The target is a DUF4240 domain-containing protein from Actinomycetes.

Target sequence: MTTDELGGPRLPTGEEEDRLWSLLAQAWSKAGDSREAFVKVLTELCEGMSSEELTDLDRVVERKLYDVDRADIHAVTDGSDDGFLYARGLIVASGREKYYAVLADPNAATPDDELEEMCYFFAHLHHEKYGSWPETGSGISRESCSNPEGWRSA

Starting minibinder sequence: MTEEEAIDIVYRELKKYIGKDSPEIERIFRKYLSELLRLKNLSEDMVNTAFHFFLKDLDPETREKTKRNFEEHGALEELFALLNKLREELRAQ

In silico complex, binder last:
């Protein structure tokens, strides 16, 4: 019996994660150094995607934002609590190598920098294309301080 | 109860936290409420996501006032709880 049969949280698979990283790398390859171009290229790359494909990608982004929702990373990235979600968006958008470097060492994060568009990117496209929100089944929140393990002060 | 009655209840309870009183902002907020009521399953993340897009539909000044008001008063938590209650009632009929 799996957690899916009991209605438990749906976790992204390794294959879903690999799809996100490959897509982001492809977008950066076409965009160069421009974040505006990155967002535009990423949108173009997703143009033909199904509701399921966008939902799978959003499920990965949700988890990646949640896993870096940590006080030690917050201390490096932003002096403002409001900006921490967007700083985590940049960490995700930066790709596999940067993401896991930050997980291992918070000092790998870039201080005072953000990419808001990454945080809800696939949810936005899903809503634009299908008129609804992707139901990822994750059971977690993107909001800062929502991951209790990352903010345990004791 | 009808879906429209549920939307009315939510809007009446939360409109005081919206930074500007206008028919267009009311229309936008009610649209997102309708979408949230129709989901098979509701999560905090979906409420937060809808709120994010609601804020982006607002002018910058109203956006900041609304964001601050919701944060200061725990209004997203109130919204989530109220939506769950009303969704349960809609499904029970």

Every structure and every shift in binding described here is a prediction, not a measurement.

The first variant carries F53M, and the predicted verdict is an impaired binder. Phe53, in the binder's third helix, rests against the target's Tyr120, His124 and Trp133. Methionine keeps the last two and reaches Ala123 and His127, but leaves Tyr120. Elsewhere, binder Lys40 loses its backbone hydrogen bond to target Glu135, and binder His52 and Lys56 lose contacts with target Glu116, so the cost may be spread across the interface.

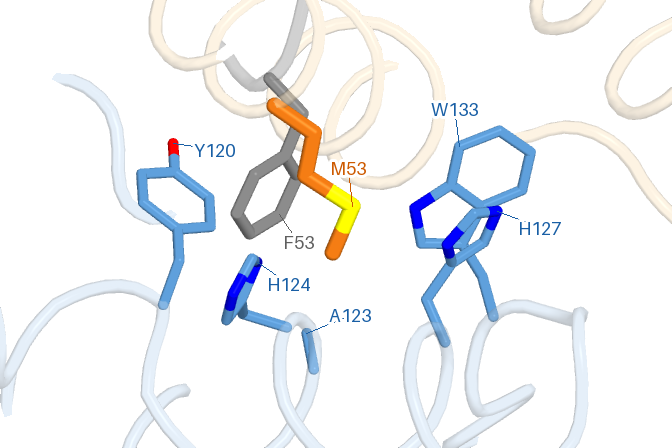
F53M, with the old side chain in gray, the new one in orange, and target Tyr120, Ala123, His124, His127 and Trp133 in blue. The close-ups each come from a single predicted structure, whose polar contacts are dashed; only those that persist from model to model count as bonds in the text.

Per the model, D45R probably lowers affinity sharply. Asp45, also in the binder's third helix, lies against a target loop at Ser141 and Arg142, forming both a salt bridge with Arg142 and a hydrogen bond to its backbone. The arginine variant cannot be placed reliably on the target, plausibly because two positive charges would now meet.

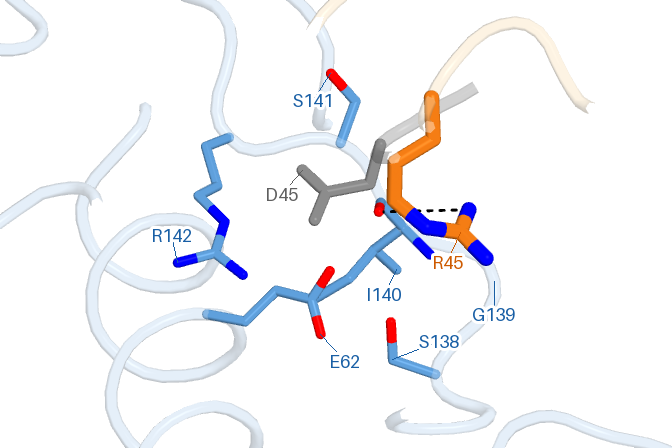
D45R beside target Glu62 and the stretch from Ser138 to Arg142.

The modeled complex suggests that K67M loosens binding relative to the incumbent, which is still the starting design. Lys67, in the binder's fourth helix, only grazes target Asp82, and methionine does the same. The contacts do not explain the loss, though removing a positive charge near an acid may contribute.

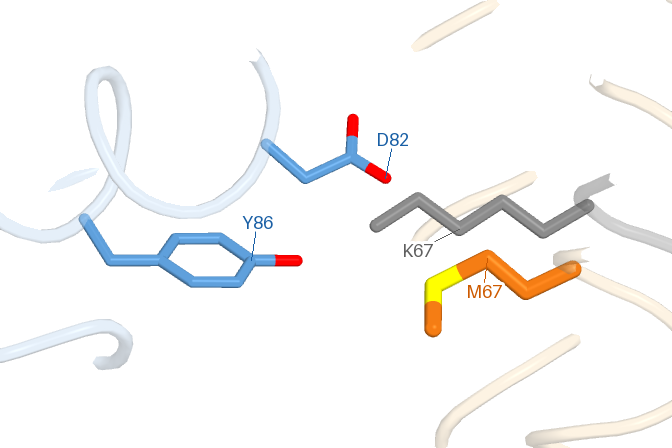
K67M with target Asp82 and Tyr86.

For predicted binding, D45Y is strongly detrimental. Tyrosine puts a bulky, neutral ring where the binder's aspartate pairs with target Arg142, and no dependable binding arrangement emerges. Both the lost charge and the added size could be responsible.

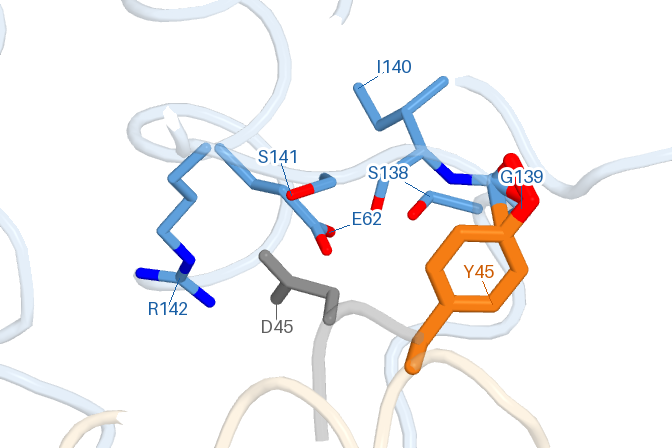
D45Y near target Glu62, Ser141 and Arg142.

Given D45L, the variant is expected to fall short of the incumbent. Leucine is branched like aspartate, but its side chain can form neither the salt bridge nor the hydrogen bond with target Arg142, and the binder's placement again becomes uncertain. Those bonds appear to outweigh any repulsion between binder Asp45 and nearby target Glu62.

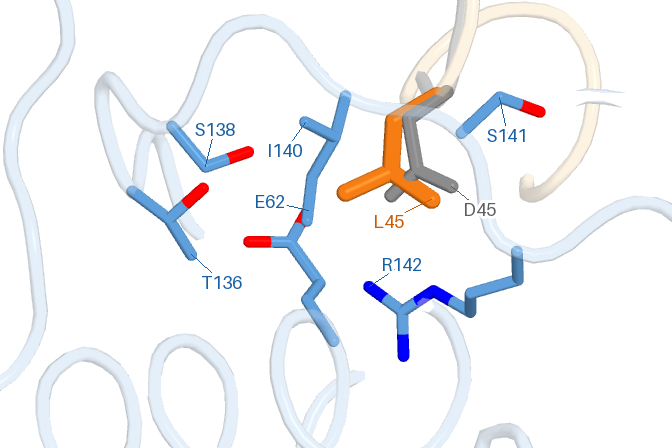
D45L laid onto the incumbent's pose, near target Glu62, Ser141 and Arg142.

For the T49E variant, the computed verdict is a severely impaired binder. Thr49, in the binder's third helix, nestles against the rings of target Tyr120 and Trp133. With glutamate, the model finds no convincing fit. A likely reason is that a longer, charged side chain is costly to strip of water and bury against aromatic rings.

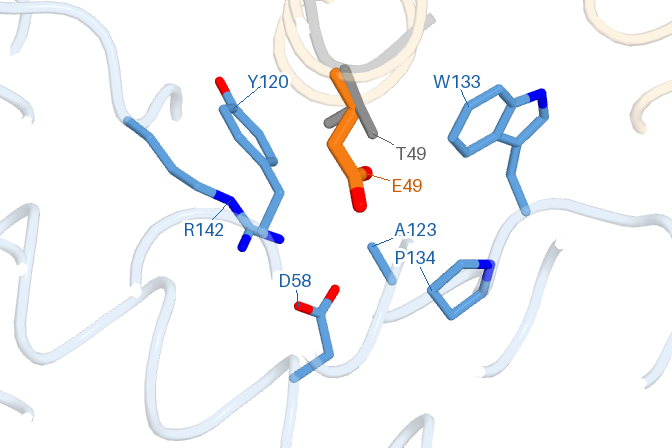
T49E among target residues including Tyr120, Trp133 and Arg142.

According to the model, N48D probably leaves affinity about where it is. Asn48, in the binder's third helix, leans on target Glu143. Aspartate keeps that contact while bringing two negative charges together, apparently at little cost. The incumbent retains asparagine.

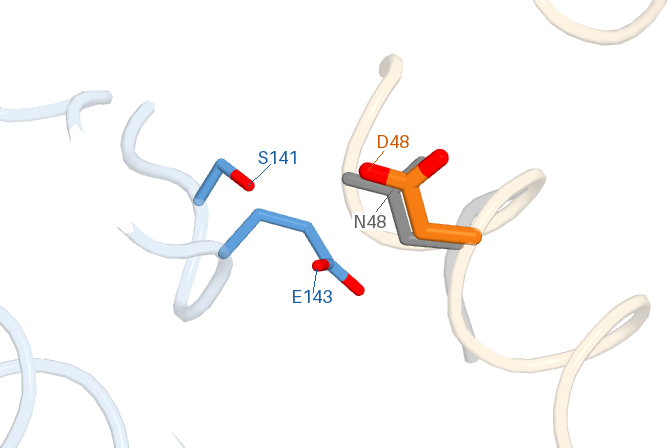
N48D with target Ser141 and Glu143.

The modeled complex suggests that F53I does not appreciably change binding. Isoleucine touches target His124 and Trp133 but not Tyr120. Binder Met46 replaces binder Leu39 against Trp133, while the bonds from binder Lys40 and Lys56 to target Glu135 and Glu116 disappear. F53M loses those bonds and Tyr120 too, yet fares worse, so these losses alone cannot decide the outcome. Phenylalanine stays.

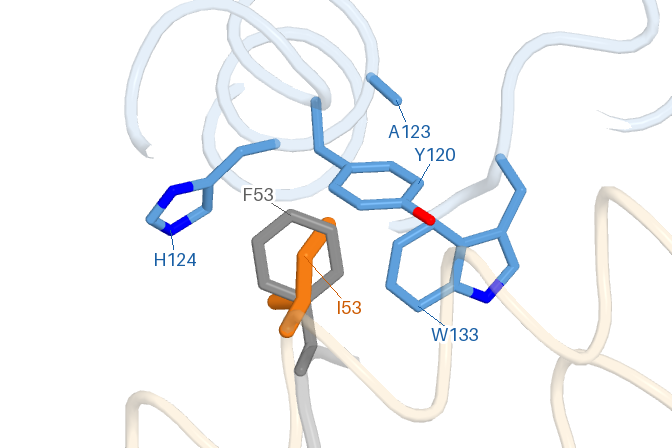
F53I facing target Tyr120, Ala123, His124 and Trp133.

For binding to the target, E35S is predicted to be beneficial. Glu35, in the binder's second helix, hydrogen bonds to target His127 and Trp133 and lies against the histidine. Serine does all of this with a shorter, uncharged side chain, which may be easier to order and bury. Binder Met46 also gains contact with target Trp133, binder His52 gains a hydrogen bond to target Glu116, and binder Glu71 no longer sits near the like charge of target Asp82. This variant becomes the incumbent.

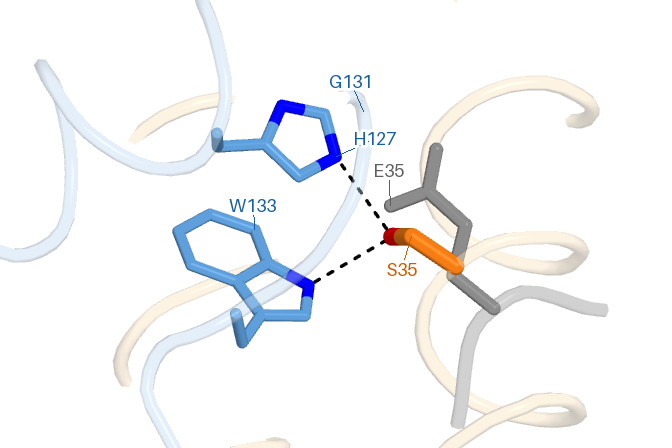
E35S beside target His127, Gly131 and Trp133.

With M46Y added, the variant is expected to bind less well than the new incumbent. Met46, in the binder's third helix, touches target Trp133. Tyrosine preserves that contact, extends to Pro134 and Glu135, and hydrogen bonds to the Pro134 backbone. Nothing in these contacts accounts for the decline, a reminder that touching more of the target need not help.

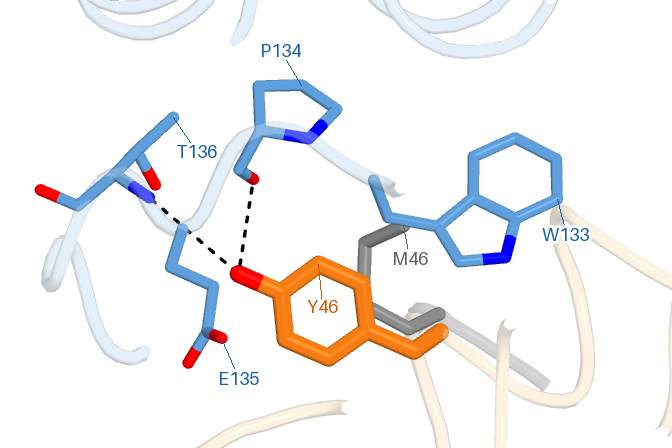
M46Y along target Trp133, Pro134, Glu135 and Thr136.

The H52Y variant is predicted to be a greatly impaired binder. In the incumbent, His52 of the third helix fits against target Tyr86, Glu116 and Tyr120 and hydrogen bonds to Glu116. Tyrosine still bonds to Glu116 and touches Tyr120, but gives up Tyr86, and binder Asn48 parts from target Glu143. The larger ring may fit this site poorly even though it can supply a hydrogen bond.

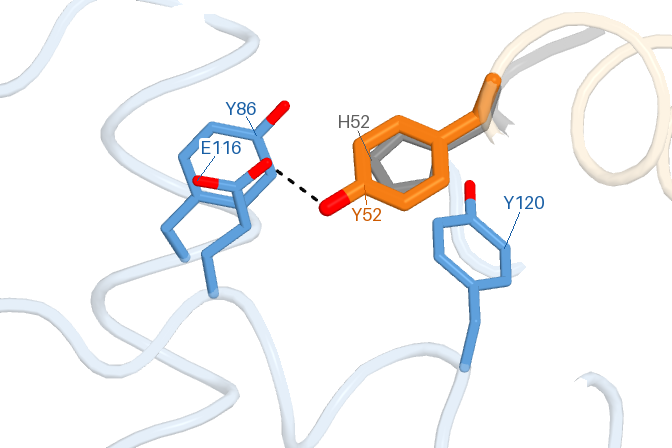
H52Y with target Tyr86, Glu116 and Tyr120.

Per the model, F53L probably causes a large drop in affinity. The binder's phenylalanine spans target Tyr120, His124 and Trp133, whereas the leucine variant settles into no trustworthy position. Because isoleucine is tolerated, shape may matter more than hydrophobicity alone, although that comparison is imperfect because the isoleucine variant lacks E35S.

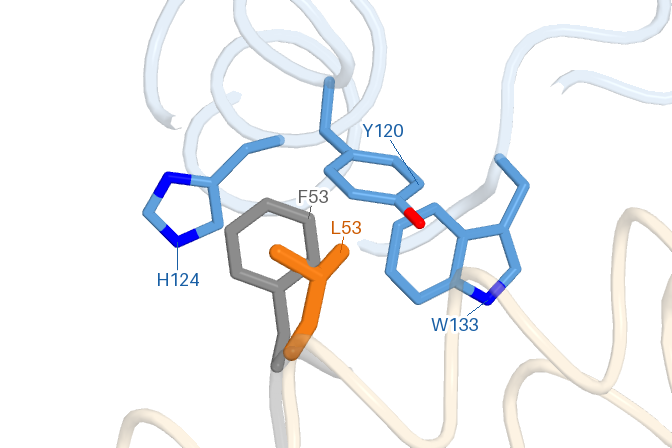
F53L laid onto the incumbent's pose, with target Tyr120, His124 and Trp133.

The modeled complex indicates that K67H loosens binding. In the present incumbent, binder Lys67 forms a salt bridge with target Asp82, which histidine scarcely reaches. Being shorter and mostly uncharged at neutral pH, histidine is presumably a poorer partner for the acid.

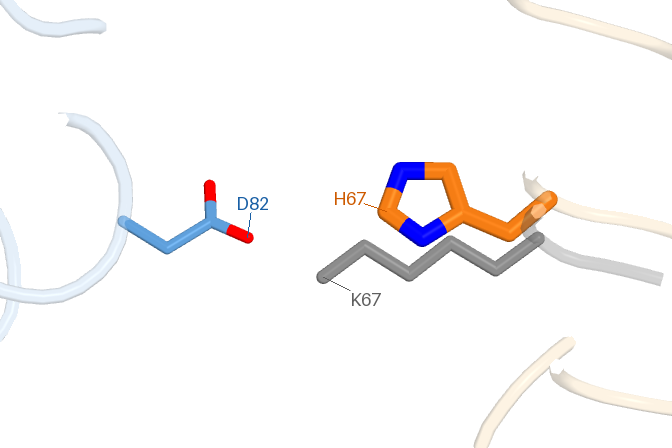
K67H opposite target Asp82.

For computed binding, L39A is highly beneficial. Leu39, in the loop between the binder's second and third helices, presses on target Trp133 and Glu135, while alanine merely brushes Glu135. Its binder neighbors engage that glutamate instead: Asn41 gains a hydrogen bond to it, and Met46 comes to lie against it. Removing bulk may let the binder and target loops settle together. The incumbent is now E35S+L39A.

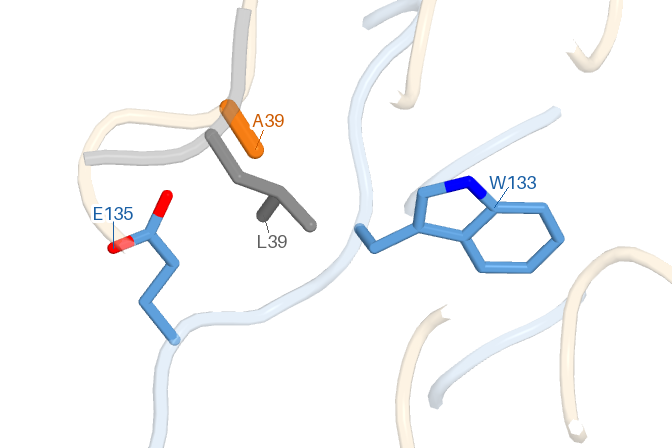
L39A next to target Trp133 and Glu135.

Given K56R, the variant is expected to trail the incumbent in binding. Lys56, in the binder's third helix, makes a salt bridge with target Glu116. Arginine has the same charge but makes only glancing contact with target Glu116 and His124, suggesting that the pairing depends on geometry as well as charge.

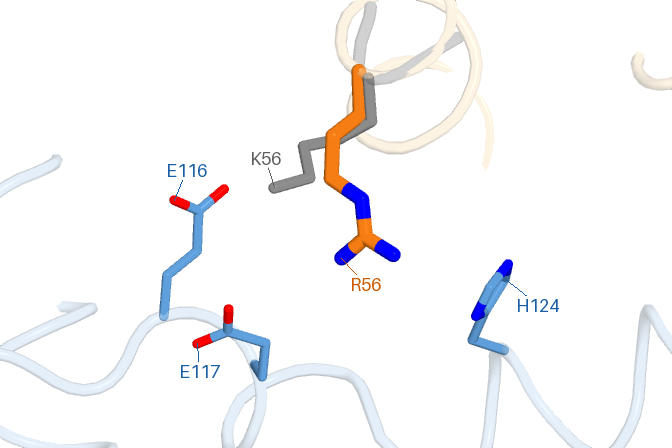
K56R with target Glu116, Glu117 and His124.

For the F53Y variant, the modeled verdict is an impaired binder. The binder sits differently on the target, with the new tyrosine touching target Tyr120 and Ala123 and hydrogen bonding to Arg142. Phenylalanine's contacts with target His124 and Trp133 are gone. The added hydroxyl's need for a polar partner may favor this rearrangement at the expense of the original packing.

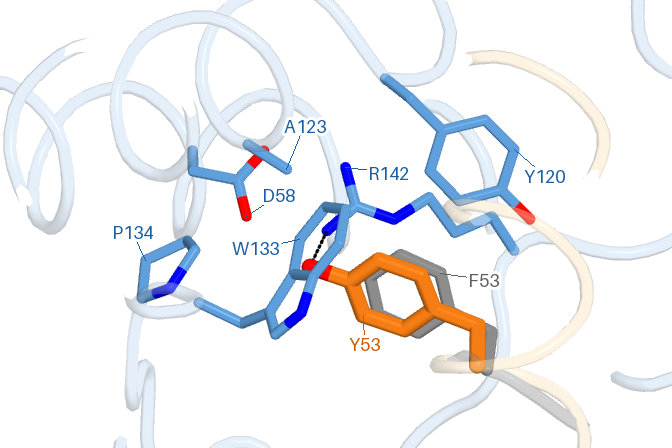
F53Y with the old binder laid onto the new pose, near target Tyr120, Ala123, Trp133 and Arg142.

By the model's estimate, L14A probably boosts affinity. Position 14 lies in the binder's first helix, and neither leucine nor alanine there contacts the target consistently. The differences appear in the binder's second helix, where Lys31 and Tyr32 gain backbone hydrogen bonds to target His127 and Trp133, respectively. Binder Ser35 lets go of those two residues and rests on target Ser132. The effect seems indirect, perhaps a shift in how the binder's helices pack. L14A joins the incumbent.

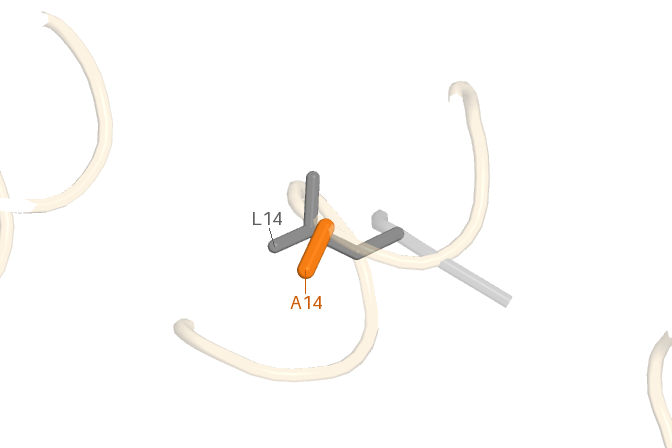
L14A within the binder, with no target residue near enough to be drawn.

The modeled complex suggests that T49V leaves binding essentially unchanged. Valine resembles threonine in size and branching, keeps its contacts with target Tyr120 and Trp133, and adds Arg142. Binder Met46 gains contact with target Trp133, while binder His52 loses target Tyr86. Taken with T49E, this implies that a compact, uncharged side chain matters more here than the hydroxyl. The edit is not carried forward.

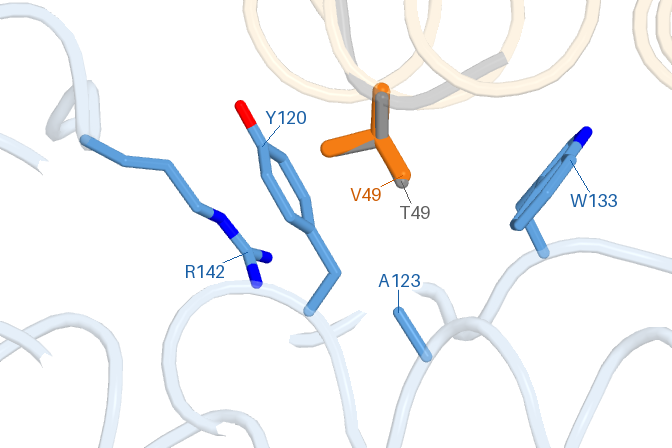
T49V among target Tyr120, Ala123, Trp133 and Arg142.

The best design in the series is L14A+E35S+L39A, which is predicted to bind far better than the starting design.

Final sequence: MTEEEAIDIVYREAKKYIGKDSPEIERIFRKYLSSLLRAKNLSEDMVNTAFHFFLKDLDPETREKTKRNFEEHGALEELFALLNKLREELRAQ

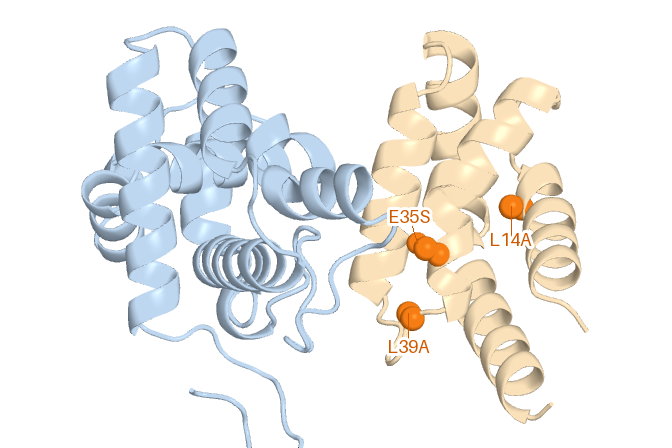
The whole final complex, with the target in pale blue, the binder in pale orange, and the side chains of L14A+E35S+L39A as orange spheres.

Against this target, the predictions favor a binder whose third helix covers the aromatic surface around target Tyr120 and Trp133. That calls for a compact, uncharged residue at binder position 49, threonine or valine, and for phenylalanine at 53, where isoleucine is the only tolerated replacement among those tried. Binder Tyr32, Leu36 and Ala50 complete the packing around Trp133.

Around this center, the favored polar pairs join binder Asp45 to target Arg142, binder His52 and Lys56 to target Glu116, and binder Lys67 to target Asp82. Target Glu135 is held by backbone hydrogen bonds with binder Lys40 and Asn41 and by contact with binder Met46. Small side chains are preferred at binder positions 35 and 39, facing the target's Trp133 loop, and at 14, away from the interface.

The predictions argue against removing the binder's acid at 45, introducing one at 49, placing tyrosine at 46, 52 or 53, or exchanging the lysines at 56 and 67, even for the seemingly conservative arginine at 56.